A nanobody against a Mucilaginibacter DUF4279 protein

The surface this nanobody covers on its target, a DUF4279 domain-containing protein from Mucilaginibacter, is a stretch of beta strands and the loops around them, where aromatic side chains lie among acidic and basic ones. Every effect described here rests on a computed assessment of a predicted structure, and nothing has been measured.

Target sequence: MLRIWGENFDVDDFIFQSKISAYNIYYKGSPKIKSKPEGKKIESSGCSQEVSSADFDNFKQQIQDAIDYLNNYQQELQHINTTPEIQYAILDFGVEYDPNKFTQTQYLPTELLKLSSDLGIGIEISIYQGDK

Starting nanobody: DVQLVESGGGLVQAGGSLGLSCAASGTLYNVRAKGWYRQAPGKQREMVATSPSPAALIYADSAKGRFTISRDNAKNTVYLQMNSLKPEDTAVYYCNYGEKAEPGESYDYWGQGTQVTVSS

Predicted complex (target, then binder):
């Protein structure tokens, strides 16, 4: 998943300019709780893009899907570099923890690191508990 | 504060079916995971099914082939269809949403739970 957000980020303009499909779109100043319009407000605007449909026991496929996504949309994603109001752009990978292994290793290839760095995209690995 | 509300629990005969739903009371941004956990008396809470993204699904071995997780992101709702229920499925079922706002940070939201009782 690619997540893009910022406190002063114009998410609608970014989606329009980049022409990439997005979901989970949210806007600064909207109520955090729908039934409490005078309550806490969302403090940033942002969106998410689905990058891979691979399961969390298949990290290699997530990596390949991310490389393919960044290559396929490289021109469109250059808008991240030209939008200073974006505070964060993060590729978030999912991994299922396997308690039966002595160690569990996740390799980030240099091709991915170069593509993401050139686009101003950070990398995050989210570790999910499997069956206990 | 975002609140999760489960519904659809109850008493059912072995071999029967129940559909659970969970709705969030507010907007959650950067939500990655939605899921179902359960806790039987005297046992630890265990994962039943999770949907880390719209396309990715994780099931506990005890749920595979009998339970189906699905989600409606427009309604901010997650569902658990439970078929071929067994007495060992008797538990309080909790929904969970994982929110990720800042890099390296995540927040869990839990429902109050709904009782599922499977009689023999």
């Amino acid at each position: 998943m690619l997540r893009i957000w910022g406190e002063n980020f114009d998410v609608d303009d970014f989606i329009f300019q980049s022409k990439i499909s997005a979901y989970n779109i949210y806007y600064k100043g909207s109520p955090k709780i729908k039934s409490k319009p005078e309550g806490k407000k969302i403090e940033s605007s942002g969106c998410s893009q689905e990058v891979s449909s691979a399961d969390f026991d298949n990290f290699k496929q997530q990596i390949q899907d991310a490389i393919d996504y960044l290559n396929n949309y490289q021109q469109e994603l250059q808008h991240i570099n030209t939008t200073p109001e974006i505070q964060y752009a993060i590729l978030d990978f999912g991994v299922e923890y396997d308690p039966n292994k002595f160690t569990q290793t996740q390799y980030l290839p240099t091709e991915l690191l170069k593509l993401s760095s050139d686009l101003g995209i950070g990398i995050e690995i989210s570790i999910y508990q499997g069956d206990k | 504060d975002v609140q999760l509300v489960e519904s659809g629990g109850g008493l059912v005969q072995a071999g029967g079916s129940l559909g659970l739903s969970c709705a969030a009371s507010g907007t959650l941004y950067n939500v990655r995971a939605k899921g179902w956990y359960r806790q039987a008396p005297g046992k630890q809470r265990e994962m039943v099914a999770t949907s880390p993204s719209p396309a990715a699904l994780i099931y506990a071995d005890s749920a595979k082939g009998r339970f189906t997780i699905s989600r409606d992101n427009a309604k901010n709702t997650v569902y658990l269809q439970m078929n071929s229920l067994k007495p060992e499925d008797t538990a309080v079922y909790y929904c969970n949403y994982g929110e990720k706002a800042e890099p390296g940070e995540s927040y869990d939201y839990w429902g109050q739970g709904t009782q599922v009782t499977v009689s023999s």

Numbering runs sequentially along each chain and follows no antibody scheme. At the outset, the binder's CDR1 reaches target Y26, K32 and D92, CDR2 lies near target F56 and E96, and CDR3 crosses the strands bearing target R3, W5 and I90. Each variant is made from the baseline, the best design so far, and compared with it.

The predicted binding call for P54W + Y109Q is a loss. Binder P54 in CDR2 only grazes target Y23, as binder Y109 in CDR3 does target K32, and the variant cannot be placed reliably. Such light contacts explain little, though swapping a rigid proline for a bulky indole could disturb CDR2.

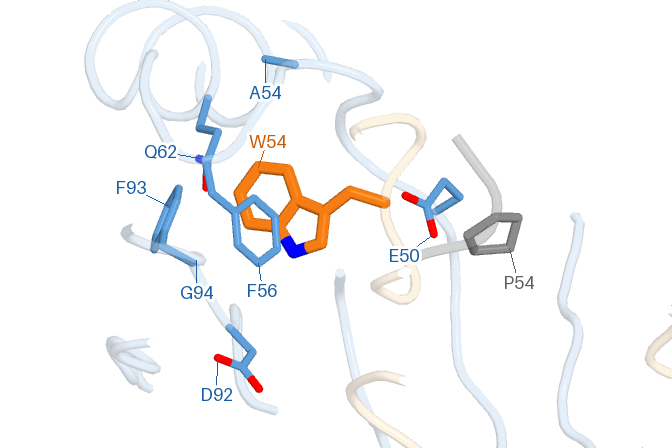
P54W laid onto the earlier pose near target E50, F56 and D92, with the old side chain gray, the new one orange and target residues blue. In every panel, a dashed line is a polar contact in that particular model; the text follows the consensus of the predictions, so the two can differ.

Calculations indicate that T27I + Y29G is roughly neutral toward complex formation. In CDR1, position 27 loses its backbone hydrogen bond with target K32. Removing the tyrosine gives up contact with target Y26 and I42, but the glycine backbone bonds to target N24. Binder I58 also reaches target Y128, and binder E102 bonds to target Y88, so gains may offset losses. The baseline stays.

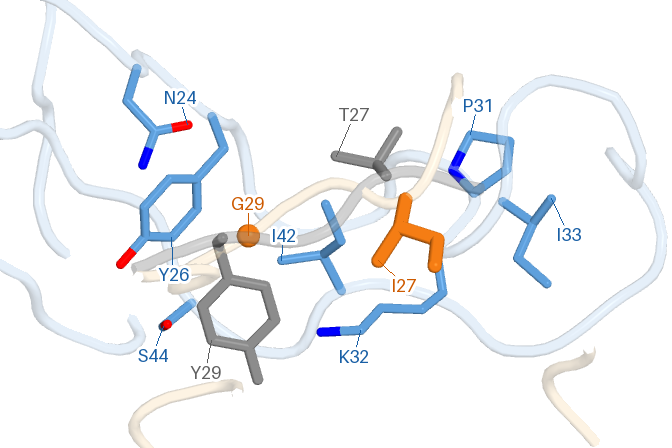
T27I and Y29G near target N24, Y26, K32 and I42.

Compared with the baseline, T27G + L57V produces about equivalent predicted binding and is not kept. Glycine 27 loses the backbone bond to target K32, which suggests that this bond is dispensable. In CDR2, valine 57 merely brushes target D55, as leucine did.

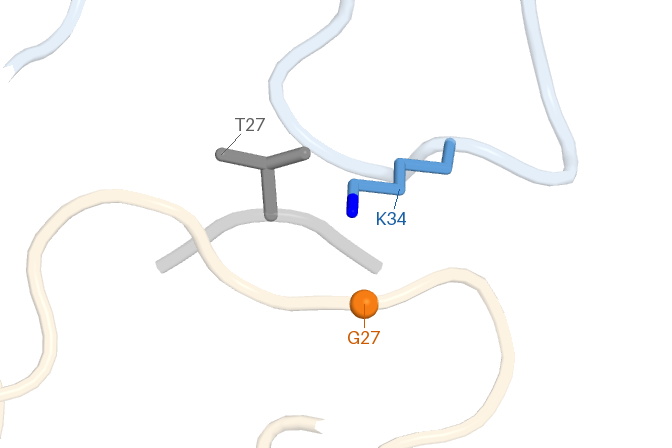
T27G near target K34, with the old binder laid onto the new pose.

With L57F + Y109N, the complex is expected to form about as readily. Phenylalanine gets no more purchase on target D55 than leucine, and asparagine 109 drifts out of touch with target K32. Both positions look peripheral, and neither mutation is retained.

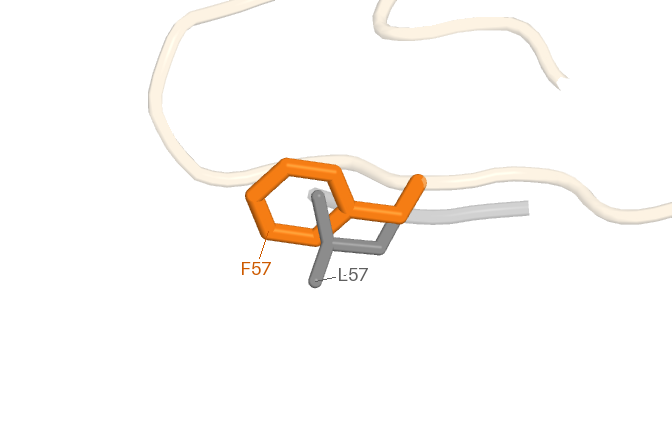
L57F, with no target residue close enough to be drawn.

If A56S + I58W goes in, the baseline is predicted to be outperformed. In CDR2, serine 56 trades alanine's contact with target F56 for a hydrogen bond to target D55. Where isoleucine 58 rested on target E96, tryptophan spreads across target F56, E96, Y128, Q129 and G130 and also bonds to D55. An indole seems well suited here, offering a broad face to the aromatics and an NH to the carboxylate. Binder R32 gains a salt bridge to target E50, while binder K100 loses one to target E124. The pair shares the credit and enters the baseline.

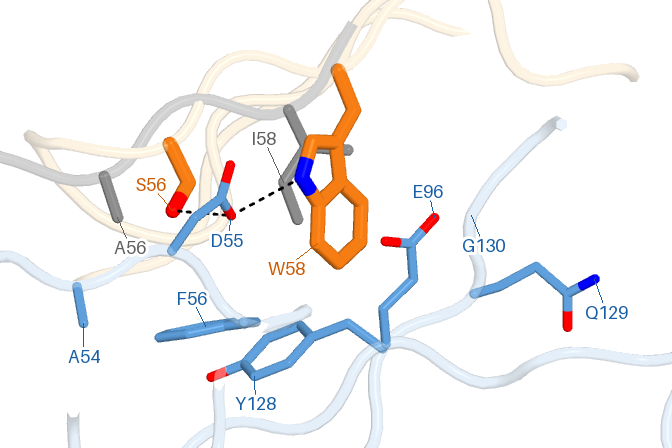
A56S and I58W with target D55, F56, E96 and Y128.

According to the prediction, Y29H + G104T binds far worse than the baseline. Binder Y29 had lain against target Y26 and I42, with its backbone bonded to target N24, and the backbone of binder G104 had bonded to target E124. No dependable arrangement emerges for the variant. Since position 29 tolerated glycine earlier, I suspect the branched threonine strains CDR3, but the mutations are not separated.

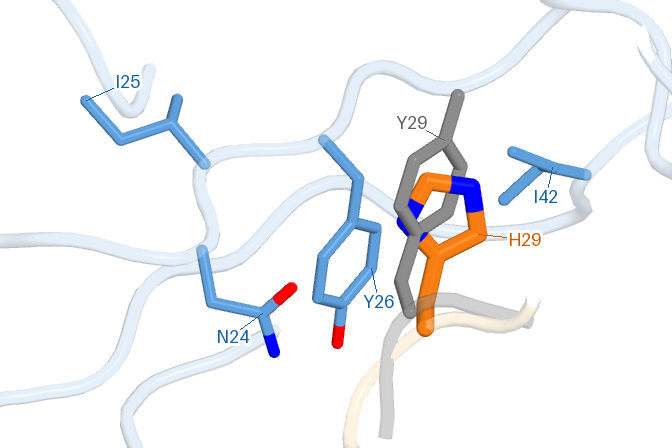
Y29H near target N24, Y26 and I42.

For Y59L + P103M, the computed call is a large loss. Binder Y59 in CDR2 scarcely meets target D131, whereas binder P103 in CDR3 nestles against target W5, Y88 and I90. The variant's position on the target is uncertain. A flexible methionine may be a poor substitute for that compact ring, though Y59L could contribute.

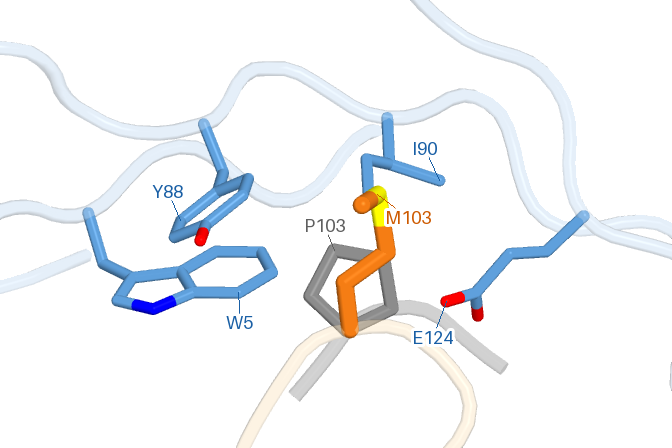
P103M near target W5, Y88 and I90.

The calculations find T27A + Y29I essentially neutral toward complex formation. Alanine keeps the backbone bond to target K32 and leans against that residue, while isoleucine reproduces the tyrosine's contacts with target N24, Y26 and I42. Evidently these need no aromatic ring at position 29. The baseline is unchanged.

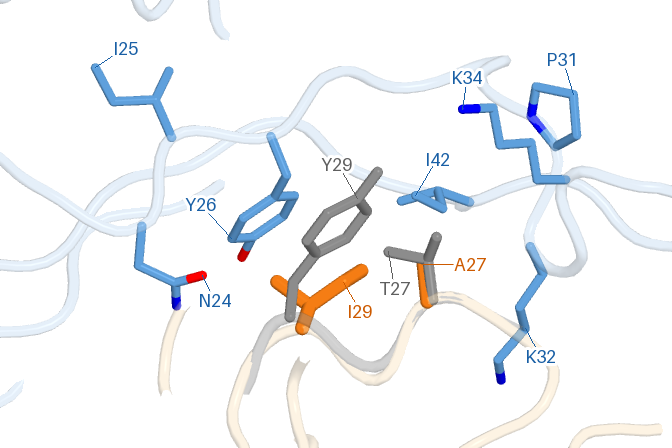
T27A and Y29I with target N24, Y26, K32 and I42.

Relative to the baseline, W58D + P103W gives much looser predicted binding. The mutations remove the indole from target F56 and Y128 and the proline from target W5, Y88 and I90, and no convincing complex results. Aspartate would bring negative charge near target D55 and E96, and tryptophan may be too large at 103. Either could be enough.

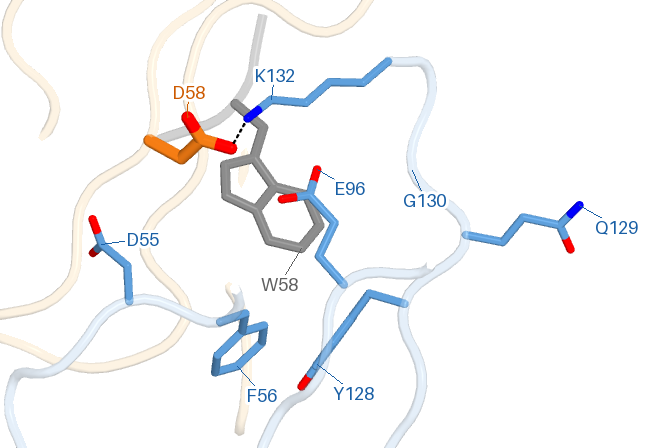
W58D near target D55, F56, E96 and Y128.

If the binder takes G26R, its complex is expected to form far less readily. This CDR1 glycine makes only glancing contact with target K32 and I33, yet the variant has no well-defined binding mode. Arginine may be repelled by the lysine, or the loop may need glycine's small size and backbone freedom.

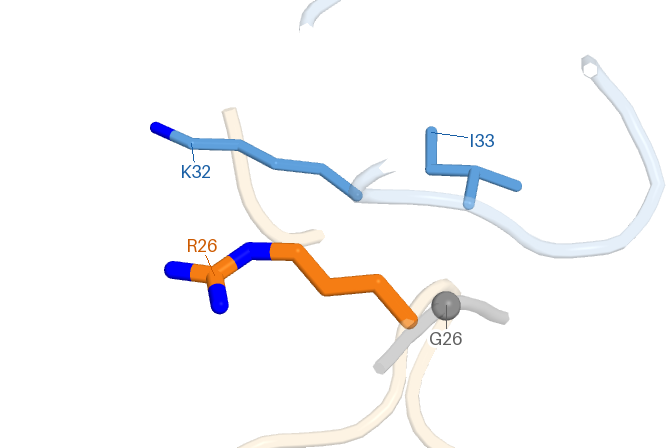
G26R beside target K32 and I33.

With P103L, the baseline remains the better binder by a wide predicted margin. Leucine still touches target Y88 and I90 but loses proline's contact with target W5. Binder K100 also exchanges a hydrogen bond to target Y128 for a salt bridge to target E124. This single mutation suggests that hydrophobicity is insufficient, and that proline's fit against W5 or its stiffening of CDR3 matters.

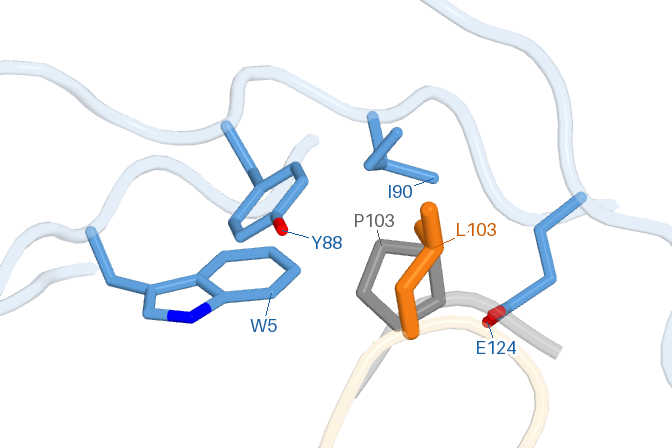
P103L with target W5, Y88 and I90.

The G26K variant is predicted to bind far worse than the baseline. As with arginine, the glycine's slight touch on target K32 and I33 gives way to an unresolved complex. Both replacements are long and positive, so charge, crowding and backbone strain all remain possible causes.

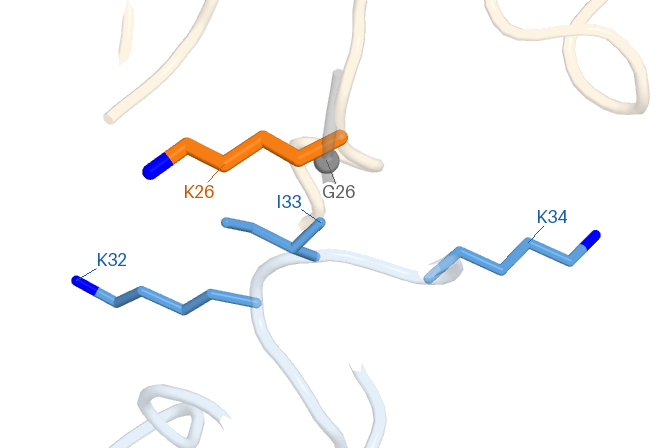
G26K near target K32, I33 and K34.

The modelled call for N30F is a large gain. Asparagine in this CDR1 position hardly reaches target R3 and Y26, but phenylalanine settles against both, along with target W5, G46, C47 and S48. The ring probably fills an underused hollow, lined by aromatics and an arginine, that suits a flat nonpolar group. Binder R32 also gains contact with target F56 and a bond to the backbone of target D92. F30 joins the baseline.

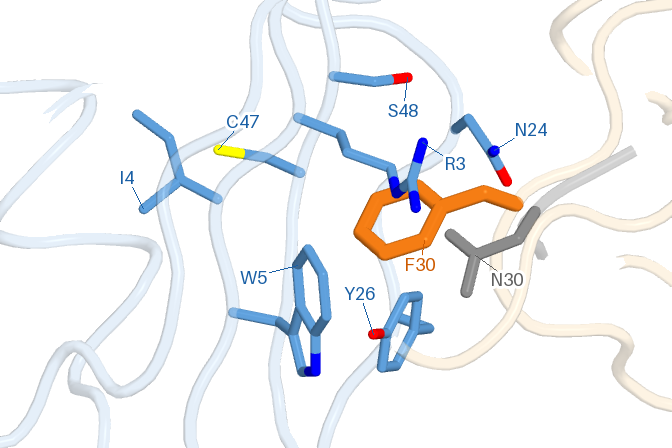
N30F with target R3, W5, Y26, C47 and S48.

Calculations indicate that W58F strongly disfavors complex formation. Phenylalanine retains target E96 but loses F56, Y128, G130 and the hydrogen bond to D55. The bonds from binder S56 to target D55 and from binder K100 to target Y128 go too. Aromatic character alone is apparently not enough, and the indole's reach and NH may both count.

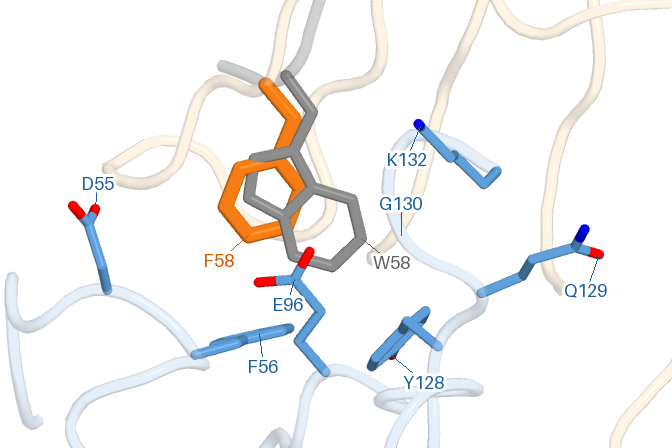
W58F near target D55, F56, E96 and Y128.

Against the baseline, F30N + W58N yields much weaker computed binding. Asparagine 30 touches and hydrogen-bonds to target Y26 but vacates the rest of the hollow. Asparagine 58 just skims target E96, abandoning the tryptophan's other partners. New salt bridges, from binder E99 to target K32 and binder K100 to target E124, evidently cannot make up for the lost rings.

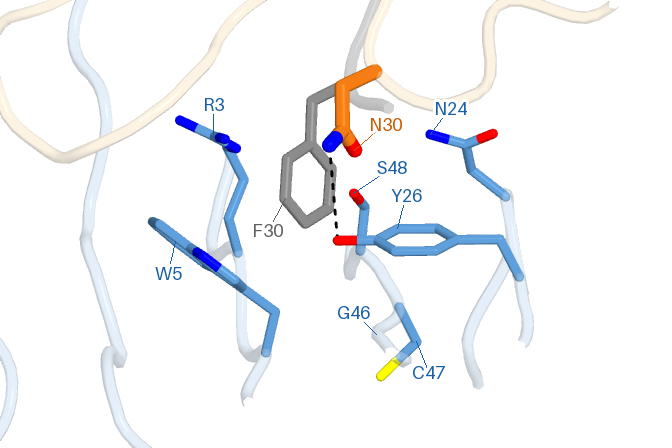
F30N near target R3, W5, Y26 and S48.

With R32L + K100A, the complex is predicted to form much less readily. In CDR1, R32 had touched target M1 and F56, paired with target E50 and bonded to the backbone of target D92; leucine offers only a backbone bond to target Y128. In CDR3, K100 had lain along target R3, paired with D92 and bonded to target S126 and Y128; alanine just grazes R3. Stripping both positive charges from this acidic patch is the likely cause, although their shares are unknown.

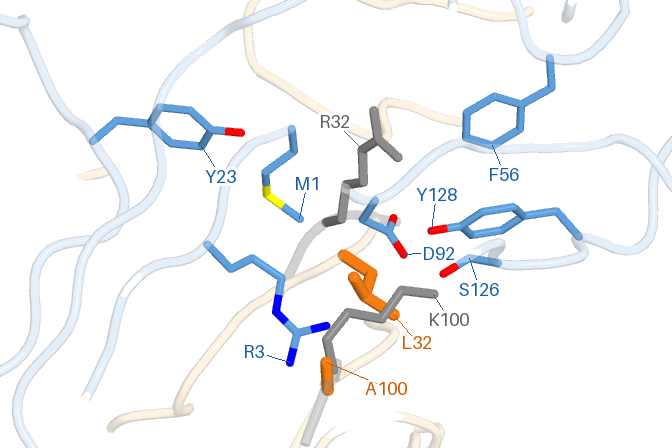
R32L and K100A near target R3, D92, S126 and Y128.

The best design overall carries N30F + A56S + I58W and is predicted to bind far better than the start, with a confidently modelled interface.

Final nanobody: DVQLVESGGGLVQAGGSLGLSCAASGTLYFVRAKGWYRQAPGKQREMVATSPSPASLWYADSAKGRFTISRDNAKNTVYLQMNSLKPEDTAVYYCNYGEKAEPGESYDYWGQGTQVTVSS

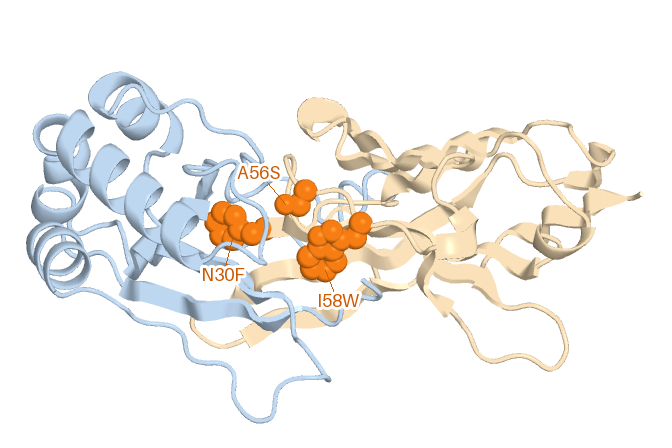
The final complex, with the target pale blue, the binder pale orange and side chains that differ from the start as orange spheres.

For this target, the predictions favor phenylalanine at binder position 30, against target R3, W5 and Y26, and tryptophan at 58, spanning target F56 and Y128 and bonding to D55. Serine 56 also bonds to D55, though its separate value is untested. They favor keeping proline 103 on target W5, Y88 and I90, and the positive pair R32 and K100 facing target E50 and D92. Binder positions 27, 29, 57 and 109 accept some substitutions without predicted gain. The changes to avoid are long basic side chains in place of glycine 26, smaller residues at 58 and replacement of proline 103. On weaker evidence from paired mutations, binder P54 and G104 are also best left alone.